# Reading a minibinder's interface with a PknH-like domain

A tryptophan on a target helix meets a leucine of the starting binder, a 68-residue minibinder that also pairs one of its strands with a target strand. The target is a PknH-like extracellular domain-containing protein from Phenylobacterium sp.

Target sequence: MAISGLAAPTQAATLQDENLLLPIPPGFKVGSQGSQGPGTTIMEFVPASESVDAWSQMVTQQIFHGRKDDPPDGLPTLMSSNWKTACPGGAAQRLGAEVENGYPAVVWAFICPRNPQTGKPENMWIKVISGSDSLYSVQFAIRSEFTADAARSALAYLRRVTVCDTRRADRACPKGM

Starting binder: MIVIPVIKDGKPYLAINSNYPKKTLEEEERDFKYWKPPPRTPGNKLVMQLLAPILEKMKKEDRRRKKR

Modelled complex:
Amino acid sequence: MAISGLAAPTQAATLQDENLLLPIPPGFKVGSQGSQGPGTTIMEFVPASESVDAWSQMVTQQIFHGRKDDPPDGLPTLMSSNWKTACPGGAAQRLGAEVENGYPAVVWAFICPRNPQTGKPENMWIKVISGSDSLYSVQFAIRSEFTADAARSALAYLRRVTVCDTRRADRACPKGM
Amino acid sequence: MIVIPVIKDGKPYLAINSNYPKKTLEEEERDFKYWKPPPRTPGNKLVMQLLAPILEKMKKEDRRRKKR
């Protein structure tokens, strides 16, 4: 049995090295967290009154540890090549790319009018950030219709997602608490 | 996994640390061979259906780079 991946706080639980900076969505809670395989961790956030088994909105963050300087389009490209099989009538679209705090990042939209397993829409926007130590993924997903307002809300949230590194002034982190 | 609350631009964030214990190639292959995914529940996101083949492809790429 592997020992838990959570380390005791080192030297007063301050920020160290490279970190994903994830905004806390108002009214959400952590619904689940853990491992998705060797070197891959995940956290899922849902509205406080819901659960990972029954949700209307979900924020998911994943860290693919050790994937240094991995091109950020790789993950969504692989997702897009199988998206229509998972969701007939669905679509995937690259929305753009930029460098944020010194890190290359991309944003894609994935549209599913009807998830066959739930009978409901399932639309999501994903930001992928190429880090020096790891690859970072953050998704905002909804089980309601794709609308311009929903897209605007998801993109506004994802715009605030960044990565920082305490070892580099040109990739500065906020001061920790 | 180390998660630290921080304030940025007057708003709350979680800082989720990238550090992960280094493993030898043998240890990674052993962990992968016996690793099992968490149980999937009804209502899991559509993207989770795609993750197993993606993770396998990423792992194969890692092995090729390490065996060089």

All structures and binding outcomes here are computed, not measured. Each mutant is made from the parent, the best binder so far.

## 1. M1E/P5A/K45R

Problem: Binder M1 touches target T41 and M43, and P5 has no steady partner. Binder K45 lies against target W55 and M58, hydrogen-bonding to T60 and Q139. Would M1E/P5A/K45R strengthen the predicted grip?

Solution: No, it stays roughly where it was, and the parent stands. R45 adds a salt bridge to target E122, while E1 loses target M43. The effects may cancel, or each may be small.

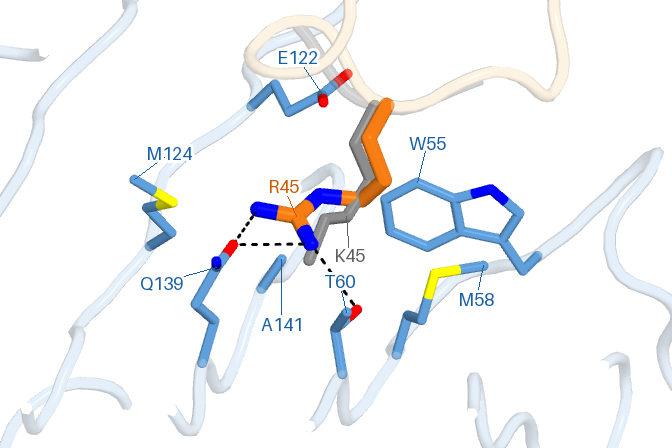
K45R (old side chain gray, new orange) near target W55, T60, E122 and Q139 (blue). Here and below, any dashes link polar atoms that lie close in one sampled model; some don't hold up in repeat predictions, and the text doesn't count them.

## 2. K59S

Problem: K59, on the binder's second helix, grazes target P38. Any binding penalty from K59S?

Solution: None; it's a predicted bonus, and K59S is kept. Serine also only grazes target P38, so local contacts don't explain the gain. New contacts elsewhere, by binder V6 and W35, may contribute.

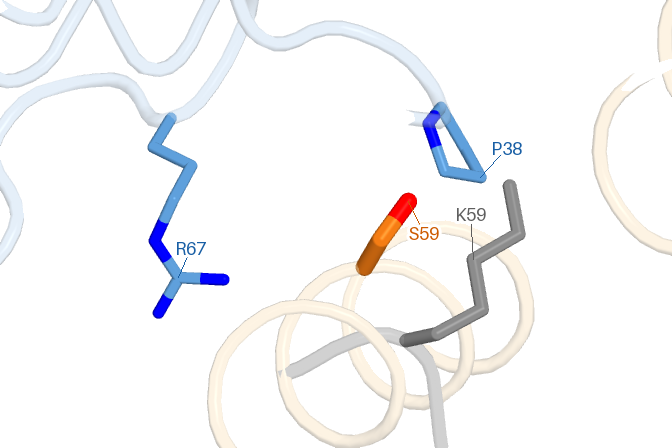
K59S with target P38 and R67.

## 3. P42I

Problem: Binder P42, early in the second helix, makes a backbone hydrogen bond to target R143. Does P42I help, hurt or do neither?

Solution: It helps predicted binding greatly and is kept. The pose shifts, and I42 nestles against target W83, C112, N115 and E122, its backbone bonding to E122. Burying a branched hydrophobic side chain probably drives the gain.

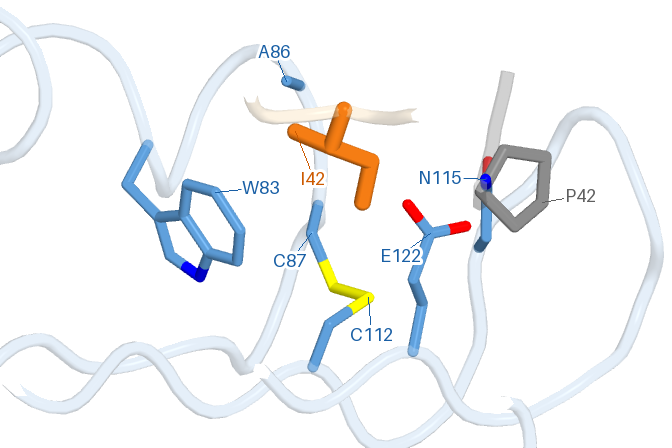
P42I, with the old binder laid onto the new pose, near target W83, C112, N115 and E122.

## 4. I16Y/I42K/L51H

Problem: Binder I16, on the second strand, touches target L20, L22, M43, Q61 and I63. Binder I42 meets target W83, and binder L51 meets target Q36 and T40. Where does I16Y/I42K/L51H stand against the parent?

Solution: Far behind in predicted binding. The pose shifts, K42 leaves the target's W83 patch, Y16 loses target I63, and H51 loses target T40. Lost hydrophobic packing is plausible, but no single mutation can be blamed.

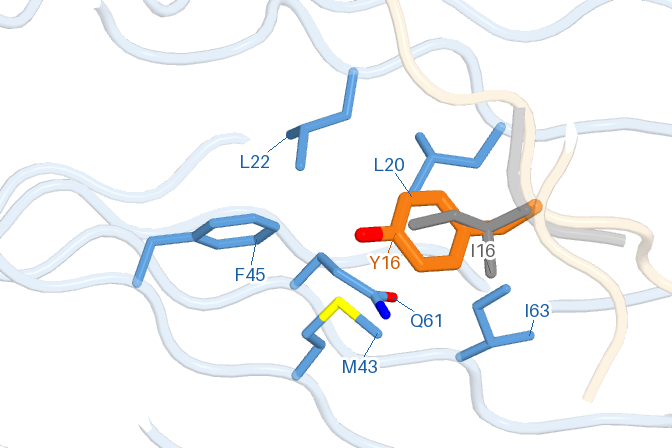
I16Y with target L20, L22, Q61 and I63.

## 5. S18Q/N19S/P53K

Problem: In a binder loop, S18 contacts target E18, H65 and Y136, while N19 brushes target D17 and H65. Binder P53 has no steady contact. Would S18Q/N19S/P53K strengthen the grip?

Solution: Yes, predicted binding strengthens, and all three carry forward. Q18 reaches target D17 and D133, the S19 backbone bonds to target H65, and K53 stays free. The loop may fit better, or removing proline may steady the helix.

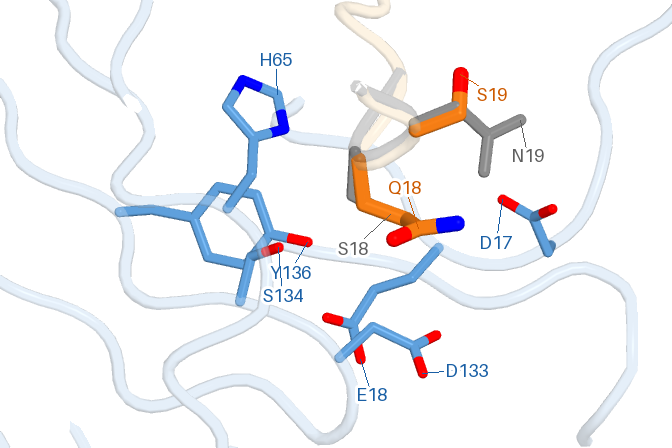
S18Q/N19S with target D17, E18, H65 and D133.

## 6. I54W

Problem: I54, on the binder's second helix, rests on target P38. Any binding penalty from I54W?

Solution: None predicted, and no bonus either, so the parent stays. Tryptophan also reaches target F64 and R67, a reminder that extra contact need not help.

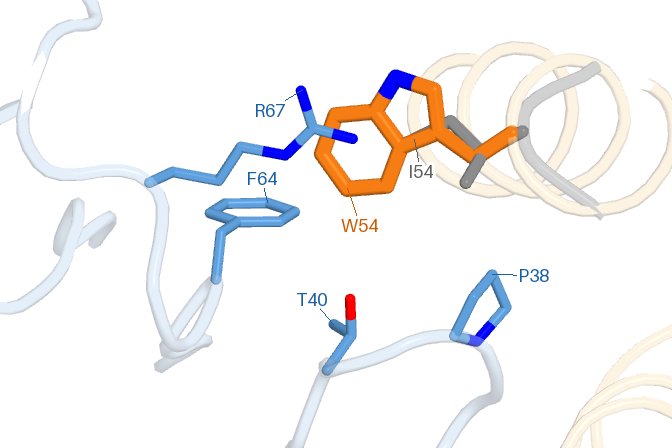
I54W with target P38, F64 and R67.

## 7. S19Y

Problem: Binder S19 bonds to target H65 through its backbone. Is S19Y helpful, harmful or neutral?

Solution: Neutral in the prediction, and not kept. Tyrosine only skims target H65, suggesting that the lost bond matters little.

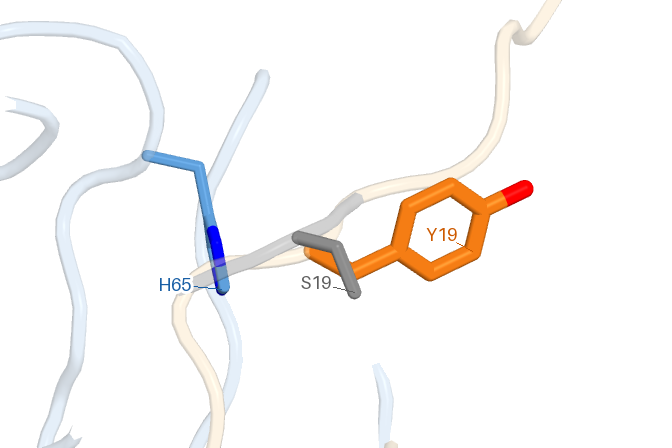
S19Y with target H65.

## 8. N17K

Problem: N17, ending the binder's second strand, hydrogen-bonds to target D17 and N19 and the backbone of Q16 and E18. Where does N17K stand against the parent?

Solution: Behind in predicted binding. Lysine trades that network for a salt bridge with target D17, and binder Q18 loses its backbone pairing with target E18. The charge pair apparently cannot compensate.

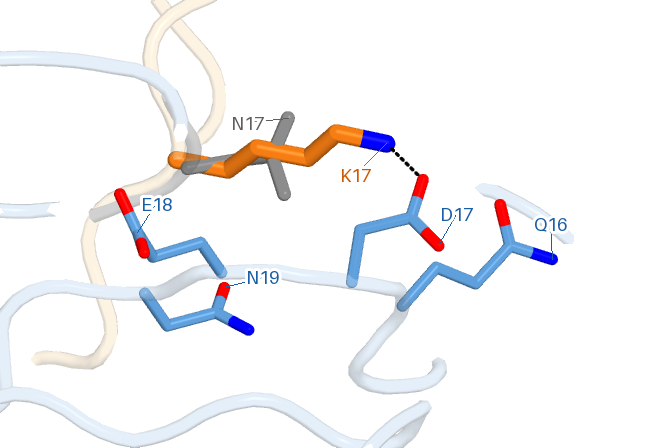
N17K with target Q16, D17, E18 and N19.

## 9. S19Q

Problem: The parent retains S19 and its backbone bond to target H65. Would S19Q tighten the grip?

Solution: No, predicted binding is about level, and serine stays. Glutamine bonds to target D17 instead, perhaps an even exchange.

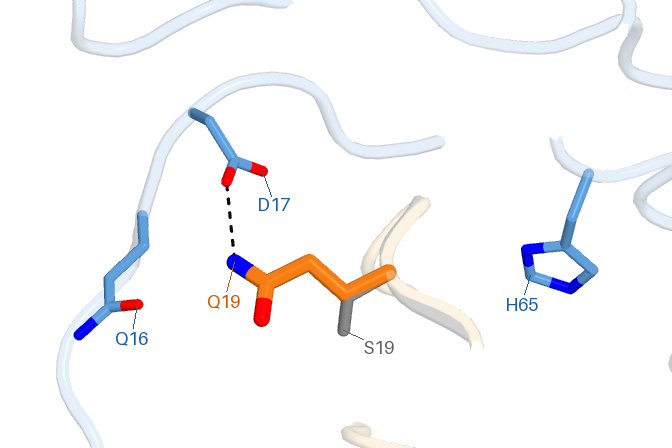
S19Q with target Q16, D17 and H65.

## 10. E28D

Problem: E28, on the binder's first helix, touches target P38 and bonds to the G39 backbone. Any binding penalty from E28D?

Solution: None is predicted, nor any bonus, so E28 remains. The shorter aspartate drops the bond but lies against target G37 and P38, which may suffice.

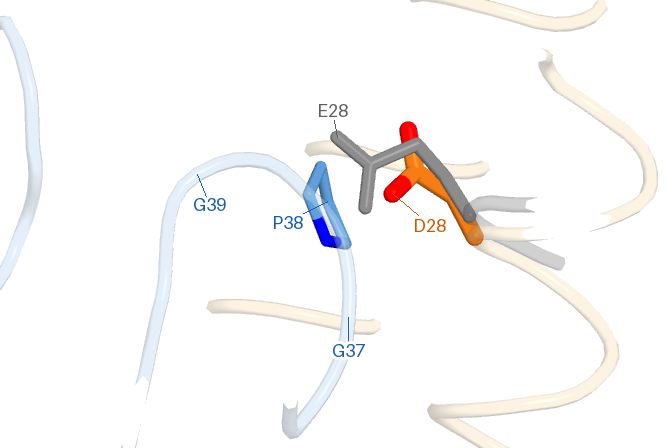
E28D with target G37, P38 and G39.

## 11. N17Y

Problem: Binder N17 hydrogen-bonds along target Q16 to N19. Does N17Y help, hurt or do neither?

Solution: It hurts predicted binding badly. Tyrosine leans on target Q16 and D17 without those bonds, and binder Q18 again unpairs from target E18. As with lysine, a larger side chain seems unable to replace the compact amide.

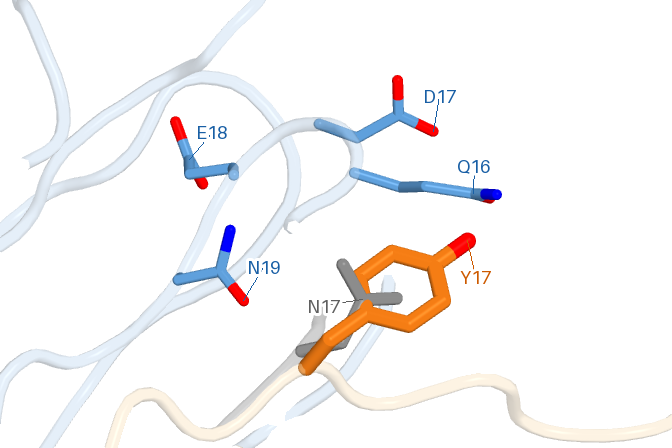
N17Y with target Q16, D17, E18 and N19.

## 12. L51Y

Problem: L51, on the binder's second helix, sits against target Q36 and T40. How does L51Y compare with the parent?

Solution: It falls far behind in predicted binding. Tyrosine reaches target F64 and bonds to T40 and the P38 backbone, but binder S19 and Y20 lose bonds to target H65 and G37, respectively. The ring may crowd this target loop.

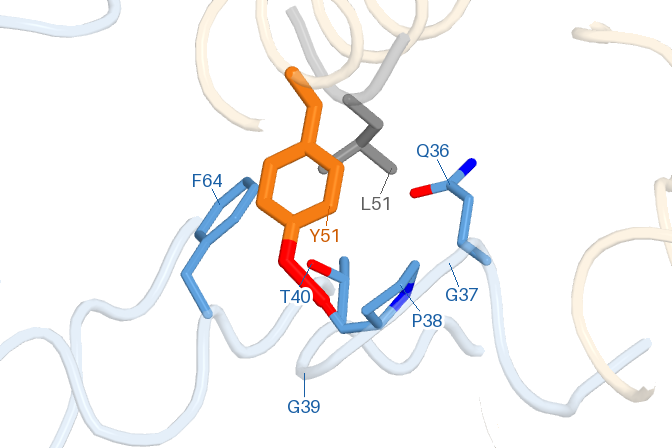
L51Y with target Q36, P38, T40 and F64.

## 13. I16N

Problem: Binder I16 pairs with the backbone of target L20 and tucks against L20, L22, Q61 and I63. Would I16N strengthen the grip?

Solution: No, the predicted grip weakens sharply. Backbone pairing survives, but asparagine's packing shrinks to target I63 alone. A polar amide probably suits this largely hydrophobic patch poorly.

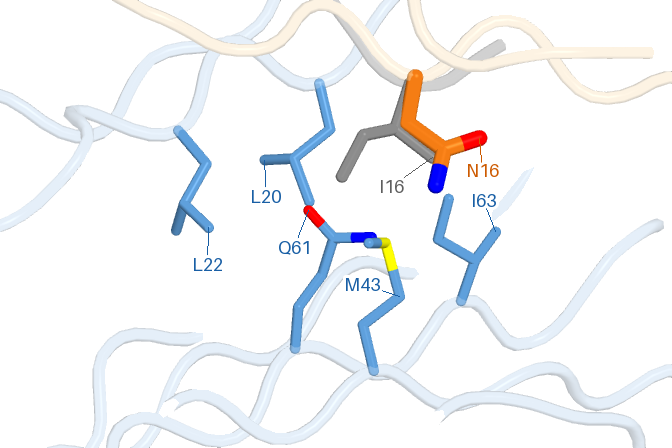
I16N with target L20, L22, Q61 and I63.

## 14. Y20V

Problem: Binder loop residue Y20 touches target G39, T41 and H65, bonding to the backbone of G37 and G39. Any binding penalty from Y20V?

Solution: Yes, a predicted penalty. Valine keeps only target H65, presumably because it lacks tyrosine's reach and hydroxyl.

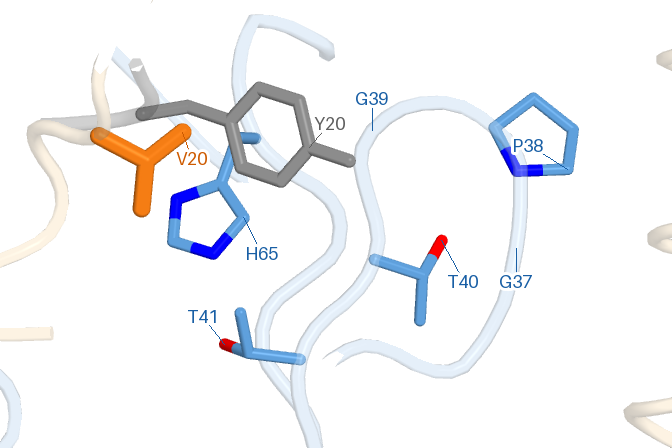
Y20V with target G37, G39, T41 and H65.

## 15. I7Y

Problem: I7, on the binder's first strand, touches target M177. Is I7Y helpful, harmful or neutral?

Solution: Neutral for predicted binding, so I7 stays. Tyrosine merely brushes target P174, K175 and M177, at a chain end that may contribute little.

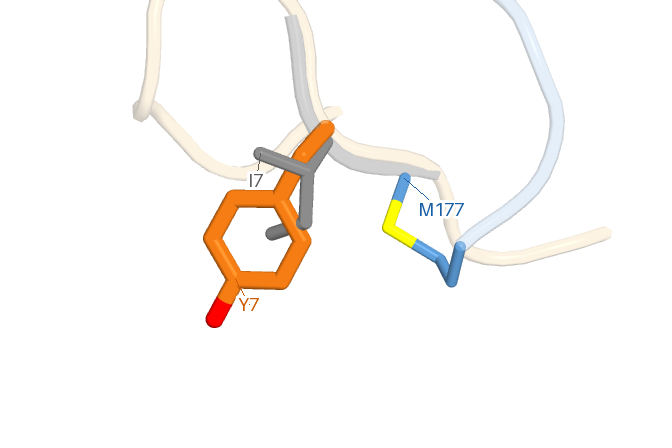
I7Y with target M177.

## 16. K8V/F32E/N44Q

Problem: In the binder, K8 touches target L21 and P174, F32 grazes target Q36 and G37, and N44 bonds to target Q36 and Q62. Where does K8V/F32E/N44Q stand against the parent?

Solution: Far behind in predicted binding. V8 loses target L21, E32 meets target G37 and P38, and Q44 bonds instead to target E44 and T60. Binder Q18 also unpairs from target E18. The mutations' separate effects remain unknown.

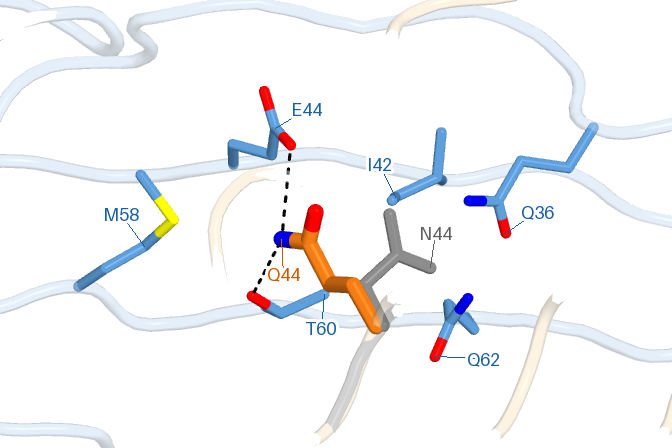
N44Q with target Q36, E44, T60 and Q62.

## What this target wants

The best design is mutant 5, carrying S18Q/N19S/P42I/P53K/K59S. It is predicted to bind far better than the start, with a confidently modelled interface.

Final binder: MIVIPVIKDGKPYLAINQSYPKKTLEEEERDFKYWKPPPRTIGNKLVMQLLAKILEKMSKEDRRRKKR

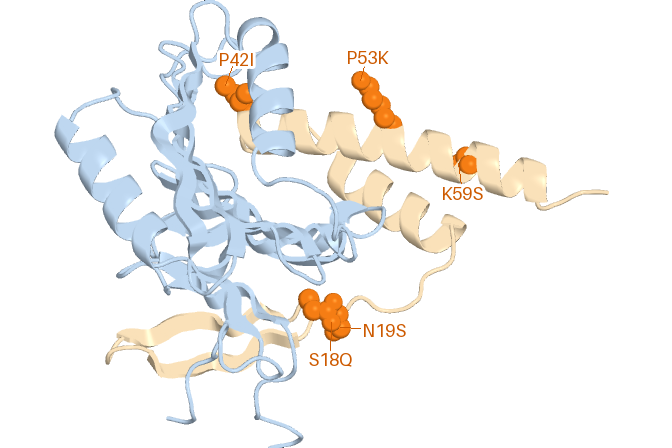
The final complex, target pale blue and binder pale orange, with side chains that differ from the start as orange spheres.

The predictions favor a binder strand and adjoining loop paired with the backbone of target E18, L20, L22 and I24. Along it, they favor hydrophobic isoleucine at binder position 16, asparagine's compact hydrogen-bonding amide at 17, and tyrosine at 20 to reach the target's glycine-rich loop. On the second helix, they favor isoleucine at 42 against target W83, the largest single improvement, and leucine at 51 beside target Q36 and T40.

They disfavor asparagine at binder position 16, lysine or tyrosine at 17, valine at 20 and tyrosine at 51. Every mutant that unpairs binder Q18 from target E18 also fares worse. Binder positions 7, 19, 28 and 54 tolerate the single mutations tried, without predicted gain.